# A nanobody against the strands of a MazF family protein

A phenylalanine on a strand of the target, a protein of the MazF family toxin-antitoxin system from Bacillales, lay at the center of this site, with the starting nanobody's CDR1, CDR2 and framework gathered around it. All structures and binding effects described here were inferred by computation, not observed in experiments.

Target sequence: MNTNDVGFAFVSFKGAKGGKERPIFIVEVTEQDIVFYSITSQYETKSPAIQRQYYQIVQWQEAGLKKPSWIDIGSKRVVEKSMLAFDVVGELSTEDIQGLADFIEHYTRIN

Starting nanobody: QVQLQESGGGLVQAGGSLRLSCAASGNTSEIGLVGWYRQAPGKEREFVAAIGRGGSTVYADSVKGRFTISRDNAKNTVYLQMNSLKPEDTAVYYCASSGGEYWGQGTQVTVSS

Here is the predicted structure of the unmutated complex.
Amino acid sequence: MNTNDVGFAFVSFKGAKGGKERPIFIVEVTEQDIVFYSITSQYETKSPAIQRQYYQIVQWQEAGLKKPSWIDIGSKRVVEKSMLAFDVVGELSTEDIQGLADFIEHYTRIN
Amino acid sequence: QVQLQESGGGLVQAGGSLRLSCAASGNTSEIGLVGWYRQAPGKEREFVAAIGRGGSTVYADSVKGRFTISRDNAKNTVYLQMNSLKPEDTAVYYCASSGGEYWGQGTQVTVSS
């Protein structure tokens, strides 16, 4: 798994009994850790506060996703590599890498 | 469409071993991340282990060091090697793929003391 990969992950947290496979975007891969955001297709059902932290992926098909999807910048997680199983389906386009960076900068400035 | 079929369950004494298989058929290109889950009578279904197409693995704390998940992509089969079995491991074991979109029918594992 590499930086800018898009795929499906299952994360096991200490003490956690359950979880579901979910789409994620890999922000950074270090020697020991994975940094990622969650991806969701469930935009319309969220509160306005939550929607404001959702970056709309422009090239979602190119990223390997099957439907319009958003990156939840409020969902940033850092986990040890041993706590995550991951299946790559694609990578974020150059357009979306830049768009996400701009979105995070703007969000951070006004919050 | 994808079909998943578990096999390899049975009755075993505590301290024993079993190997479960999860065979996939149909449109196997849709098979990516595969997980094993288990459900004991009167309990909620719980995560056991998962493996990605590239071989990355994750385990529930209760099975780390005792269970090993593996896959053979040429055979479209995922395995769960269960060692040092305990009565608490008694459950129906299910394999699942694609965020729970595809589930097997389950295989019973019974660990006697």

Numbering runs sequentially along each chain and follows no antibody scheme. The phenylalanine was target F10, contacted by binder L33, Y37, F47 and A50. On one side, CDR2 ran along target residues M83 to D87, using V58, S56 and R53. On the other, the backbone of G99 in CDR3 hydrogen-bonded to target E21. Each trial made one or more swaps in the current lead, which at first was this starting design.

## The CDR loops around the central phenylalanine

Trial 1, E30W in CDR1, was predicted to be harmful. The glutamate had made no lasting contact with the target, yet the tryptophan variant could not be placed with confidence. The contacts did not explain this result.

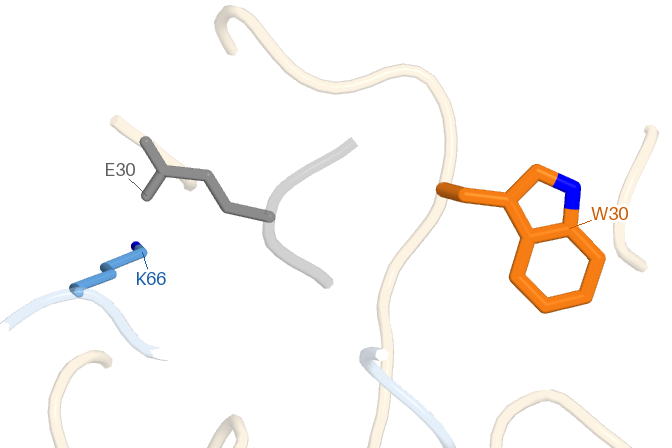
E30W is overlaid on the earlier pose near target K66, with the old side chain gray, the new one orange and the target's residues blue. In every panel, a dashed line is a polar contact in that particular model; only those that persist from model to model count as bonds in the text.

Trial 2 combined I51L+S56A+S98F and was predicted to bind worse. Binder I51 and S98 had only grazed target A85 and E21, respectively, whereas S56 had hydrogen-bonded to the backbone of target F86. Alanine lacks the hydroxyl for that bond, a plausible cost, but with simultaneous swaps and no reliable pose, the blame could not be assigned.

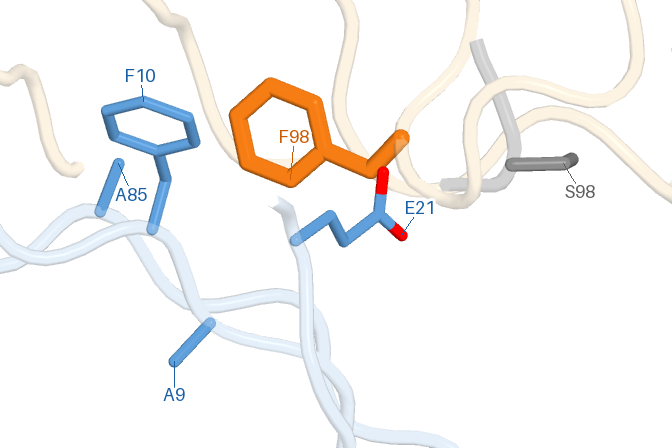
S98F is overlaid on the earlier pose with target A9, F10, E21 and A85.

V58Y, in trial 3, made the nanobody less likely to bind, by the model. The valine had rested against target S12, M83 and A85, and the variant found no convincing fit. Probably a tyrosine ring needed more room than this part of CDR2 had.

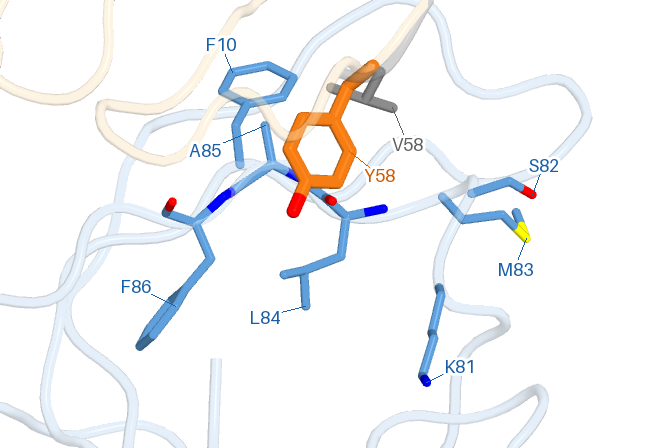
V58Y is overlaid on the earlier pose with target F10 and K81 through F86.

In trial 4, R53Y was predicted to diminish binding. The arginine in CDR2 had engaged target D87 through packing, a salt bridge and a hydrogen bond from its own backbone. With tyrosine the complex became uncertain, suggesting that a rigid aromatic ring was a poor partner for the carboxylate.

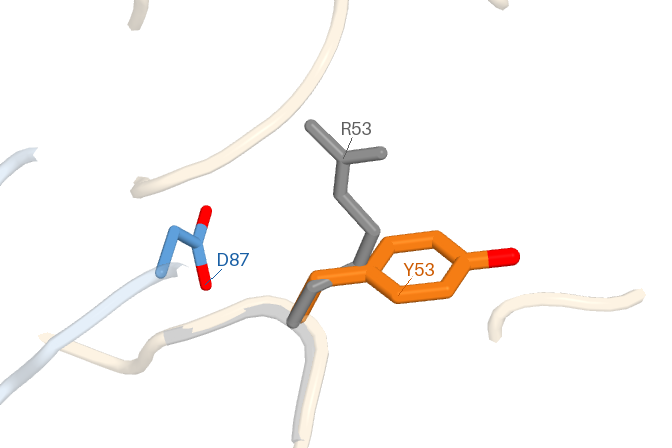
R53Y is shown with target D87.

Trial 5 put S97R+G99Y into CDR3, a pair predicted to be deleterious. Binder S97 had no consistent partner, while G99 had supplied the backbone bond to target E21. Either larger side chain might have disturbed the loop, but there was no dependable structure to check this against.

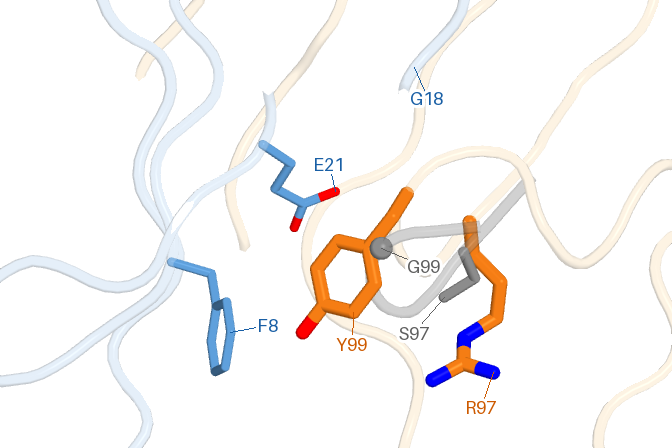
G99Y and S97R are shown with target F8, G18 and E21.

## CDR2 and the hydrophobic patch beside it

With I51K+G52D, trial 6 was predicted to bind worse. Both original residues had brushed target A85, and G52 also brushed F86. The variant's placement was unresolved. Introducing charges beside nonpolar residues, including an acid near target D87, may have been costly.

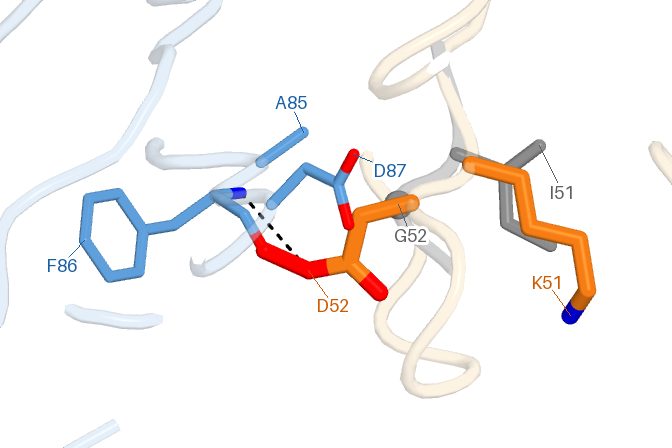
G52D and I51K appear with target A85, F86 and D87.

Trial 7, R53N, was predicted to be neutral and was not carried forward. Asparagine kept the packing and backbone bond to target D87, replaced the salt bridge with a hydrogen bond, and bonded to the backbone of target V88. Binder L33 also gained contact with target F86. Taken with the tyrosine result, this suggested that a suitable polar side chain could stand in for the positive charge.

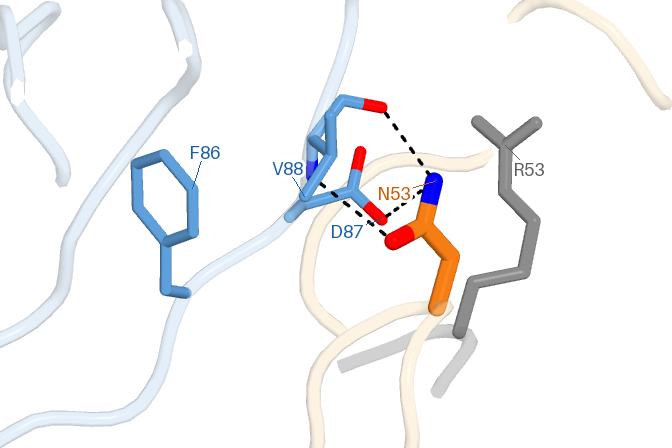
R53N appears with target F86, D87 and V88.

The CDR1 swap L33Q, in trial 8, was predicted to be harmful. Leucine had nestled among target A9, F10, E21 and A85, while glutamine gave no trustworthy arrangement. Since the two are of similar size, the likely problem was a polar amide in a largely hydrophobic patch.

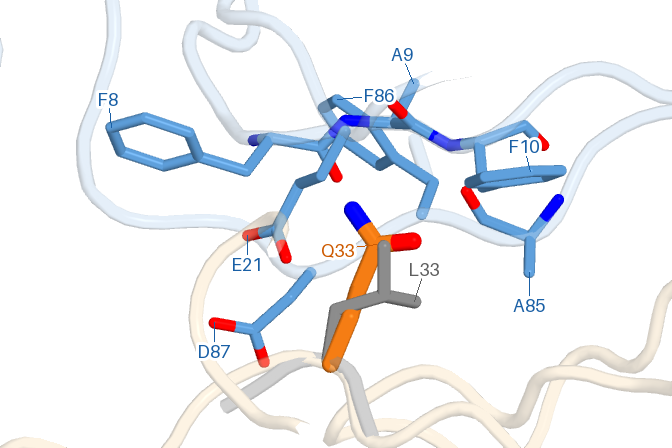
L33Q is overlaid on the earlier pose among target residues including A9, F10, E21 and A85.

Trial 9, G32P+R53F+S56R, was less likely to bind, by the model, so the starting design remained the current lead. Binder G32 had lain at the fringe of target D87, R53 had formed the salt bridge, and S56 had bonded to the backbone of target F86. No clear binding mode emerged. Losing those polar contacts or stiffening CDR1 with proline could each have contributed.

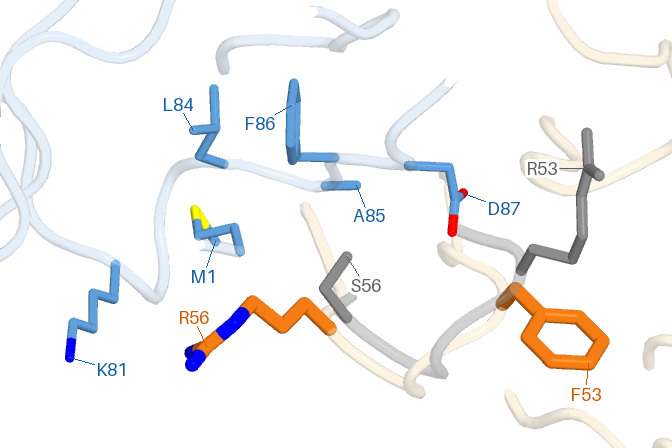
S56R and R53F are shown with target M1, K81 and L84 through D87.

## The aromatic patch and its flanks

Trial 10 introduced L33F+Y59L+G99L, was predicted to bind far better, and became the current lead. Binder F33 kept the leucine's partners and added target F8. The other swapped positions gave up backbone hydrogen bonds: L59 no longer held target S12, and L99 only skimmed target E21.

The whole pose also shifted. Binder F47 came against target S12, S56 settled onto target A85, and the G54 backbone bonded to target D87, while R53 lost its salt bridge. An aromatic ring reaching both target F8 and F10 was an attractive explanation for the gain, but the trial did not separate it from the other swaps.

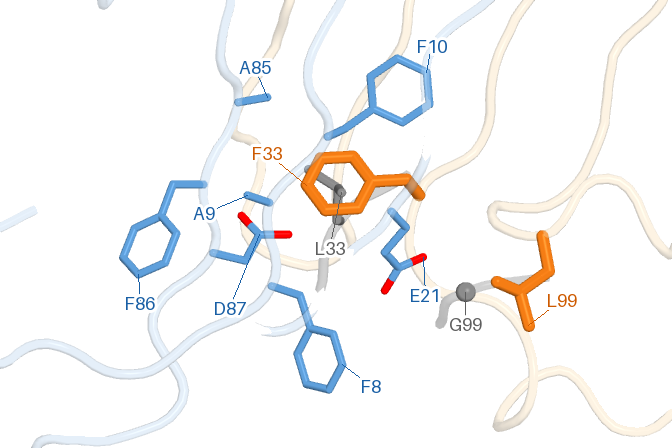
L33F and G99L are shown with target F8 through F10, E21 and A85 through D87.

In trial 11, F33V+G54S+S98T was predicted to be strongly deleterious. In the current lead, F33 covered the aromatic patch, G54 bonded to target D87, and S98 both touched and hydrogen-bonded to target E21. The variant could not be positioned reliably. Valine was probably too short to replace the ring, though either accompanying swap might have disrupted a polar contact.

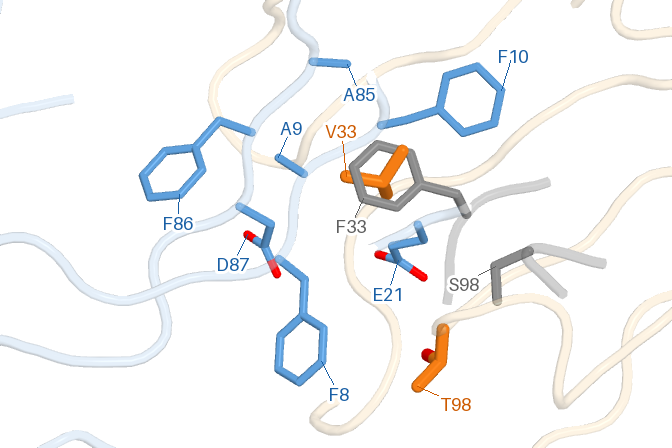
F33V and S98T appear with target residues including F8, F10, E21 and A85.

Trial 12, V58I, was predicted to diminish binding. Isoleucine retained the valine's contacts with target F10, M83 and A85 but exchanged S12 for L84. That exchange alone hardly explained the loss, although together with V58Y it suggested a space better matched to valine than to larger side chains.

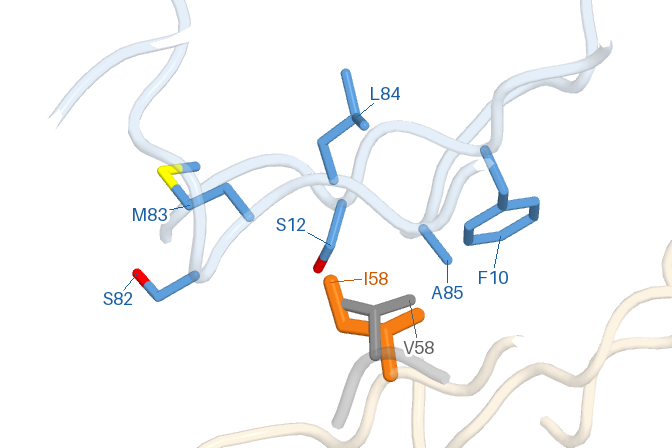
V58I appears with target F10, S12 and S82 through A85.

F33W+G54D made the nanobody of trial 13 far less likely to bind, by the model. No credible pose remained to show whether the packing around target F10 or the backbone bond to target D87 survived. Tryptophan may have overfilled the phenylalanine's place, or the new aspartate may have repelled D87.

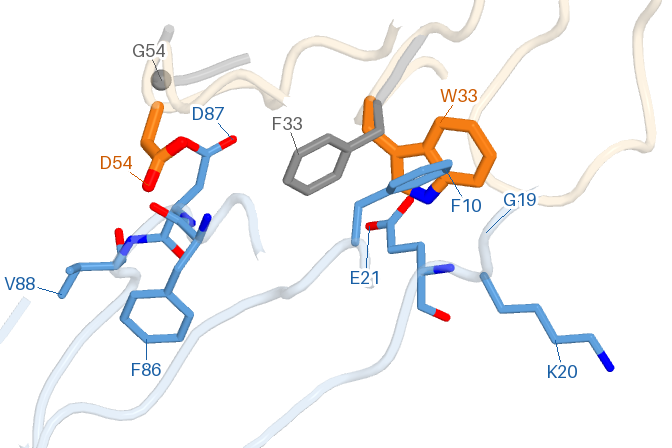
F33W and G54D are overlaid on the earlier pose with target F10, G19 through E21 and F86 through V88.

Trial 14, F33L+G54Y+S56T, was predicted to bind much worse. Besides removing the ring that reached target F8, it altered binder G54 and S56, which both hydrogen-bonded to target D87. The serine also lay against target A85 and F86, where even an extra methyl might have crowded it. The variant's geometry was uncertain, and the return to leucine could not be judged separately.

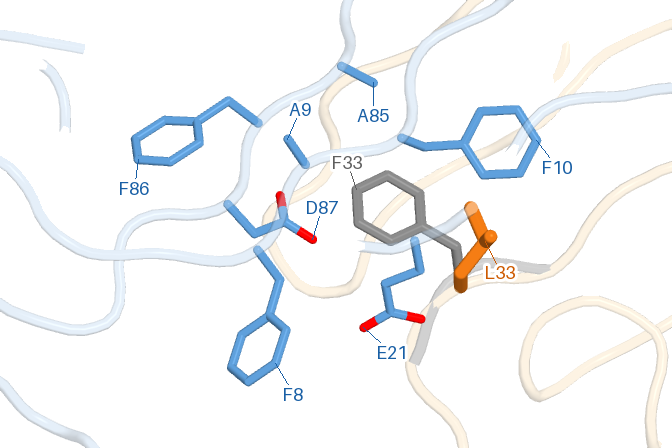
F33L is overlaid on the earlier pose among target residues including F8, F10, E21 and A85.

## The edges of the site

Trial 15 brought S98N+L99N into CDR3, was predicted to boost binding, and became the current lead. Position 98 let go of target E21, but N99 lay against target K20 and E21 and hydrogen-bonded to the E21 backbone, where leucine had scarcely made contact. An amide plausibly suited this polar edge better, although neither swap was tested alone.

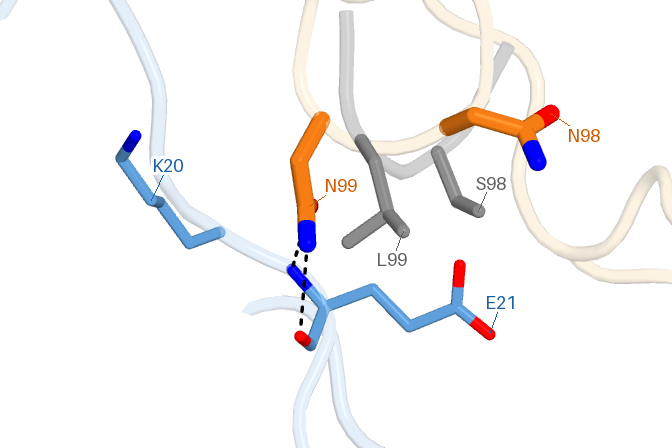
L99N and S98N are shown with target K20 and E21.

A50M+S56E, in trial 16, was predicted to be very harmful. Binder A50 had sat against target F10, while S56 had lain along target A85 and F86 and hydrogen-bonded to F86 and D87. The model could not settle on a complex. Both replacements were longer, so crowding was a reasonable guess, perhaps worsened by repulsion between the glutamate and target D87.

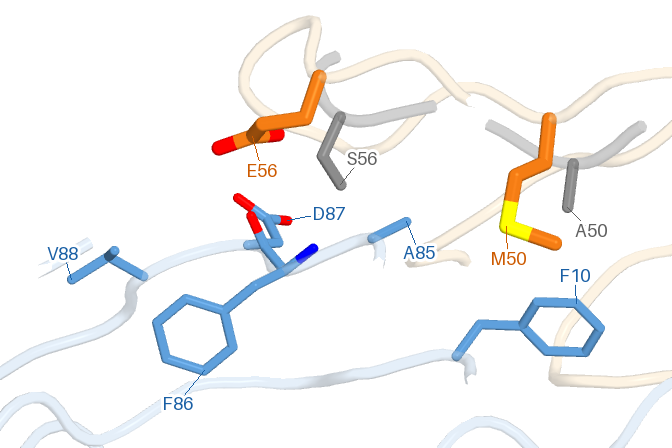
S56E and A50M are shown with target F10 and A85 through V88.

Trial 17, G52V+T57N+V58F, was predicted to diminish binding sharply. Binder G52 had made only glancing contact with target D87, as had T57 with L84 and A85, but V58 had fitted against target F10, S12, M83 and A85. The variant lacked a well-defined pose. The outcome agreed with the earlier enlargements of V58, though the other swaps could also have distorted CDR2.

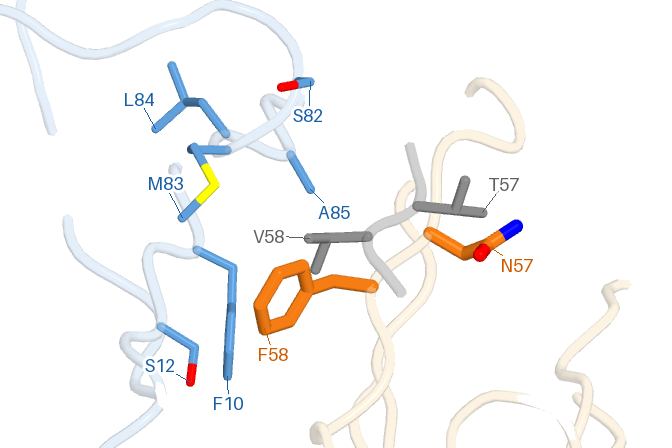
V58F and T57N appear with target F10, S12 and S82 through A85.

In trial 18, G32N was predicted to be beneficial and was kept. The glycine had hardly reached target E21, whereas asparagine leaned against target F8. Binder F33 lost a backbone hydrogen bond to E21, and V58 lost contact with target S12. The gain belonged to this single swap, presumably because fuller coverage of F8 outweighed those losses.

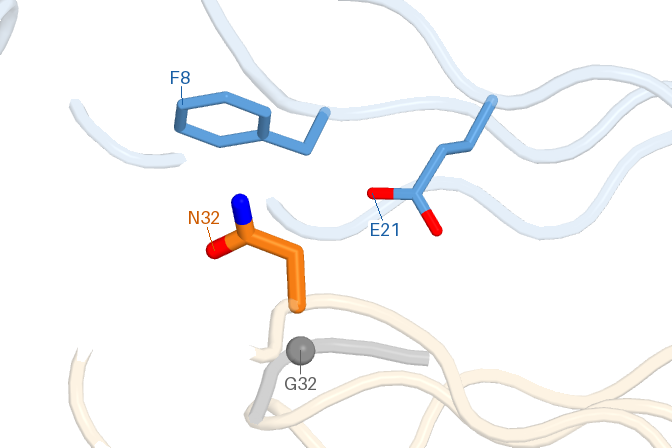
G32N appears with target F8 and E21.

## The interface as a whole

The design from trial 18 was the best overall. It carried G32N+L33F+Y59L+S98N+G99N relative to the start, had a confidently modelled interface, and was predicted to bind far better than the starting nanobody.

Final nanobody: QVQLQESGGGLVQAGGSLRLSCAASGNTSEINFVGWYRQAPGKEREFVAAIGRGGSTVLADSVKGRFTISRDNAKNTVYLQMNSLKPEDTAVYYCASNNGEYWGQGTQVTVSS

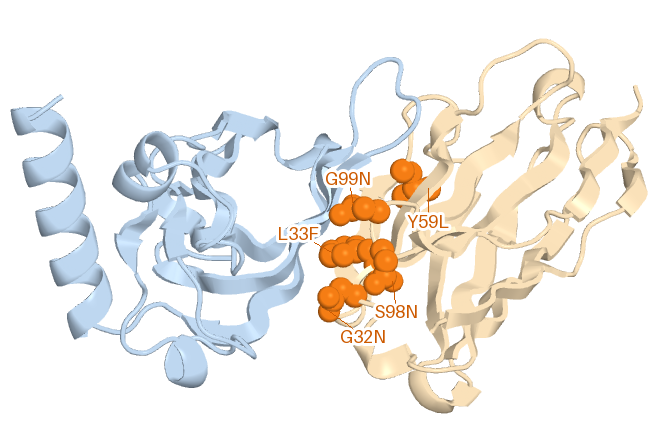
The final complex is shown with the target pale blue, the binder pale orange and the side chains that differ from the start as orange spheres.

The predictions favored hydrophobic cover for target F8, F10 and A85. Phenylalanine at binder position 33 spanned that patch, although its advantage over leucine was never isolated. Binder F47, A50 and V58 closed around F10, and N32 extended the cover of F8.

Around this core, they favored compact residues that could hydrogen-bond. Binder S56 held the target F86 backbone and D87, the backbones of R53 and G54 also met D87, and N99 reached the target E21 backbone. The salt bridge from R53 appeared dispensable. Framework E44 formed one with target K17 in the final model, but no trial tested it.

The clearest things to avoid, by these predictions, were glutamine at binder position 33, side chains larger than valine at 58, tyrosine at 53 and, for unexplained reasons, tryptophan at 30. Combined swaps also argued, less directly, against replacing F33 with a smaller or larger side chain, and against adding bulk or negative charge at positions 50, 52, 54 and 56, where small residues seemed to let CDR2 lie close along the target's strands.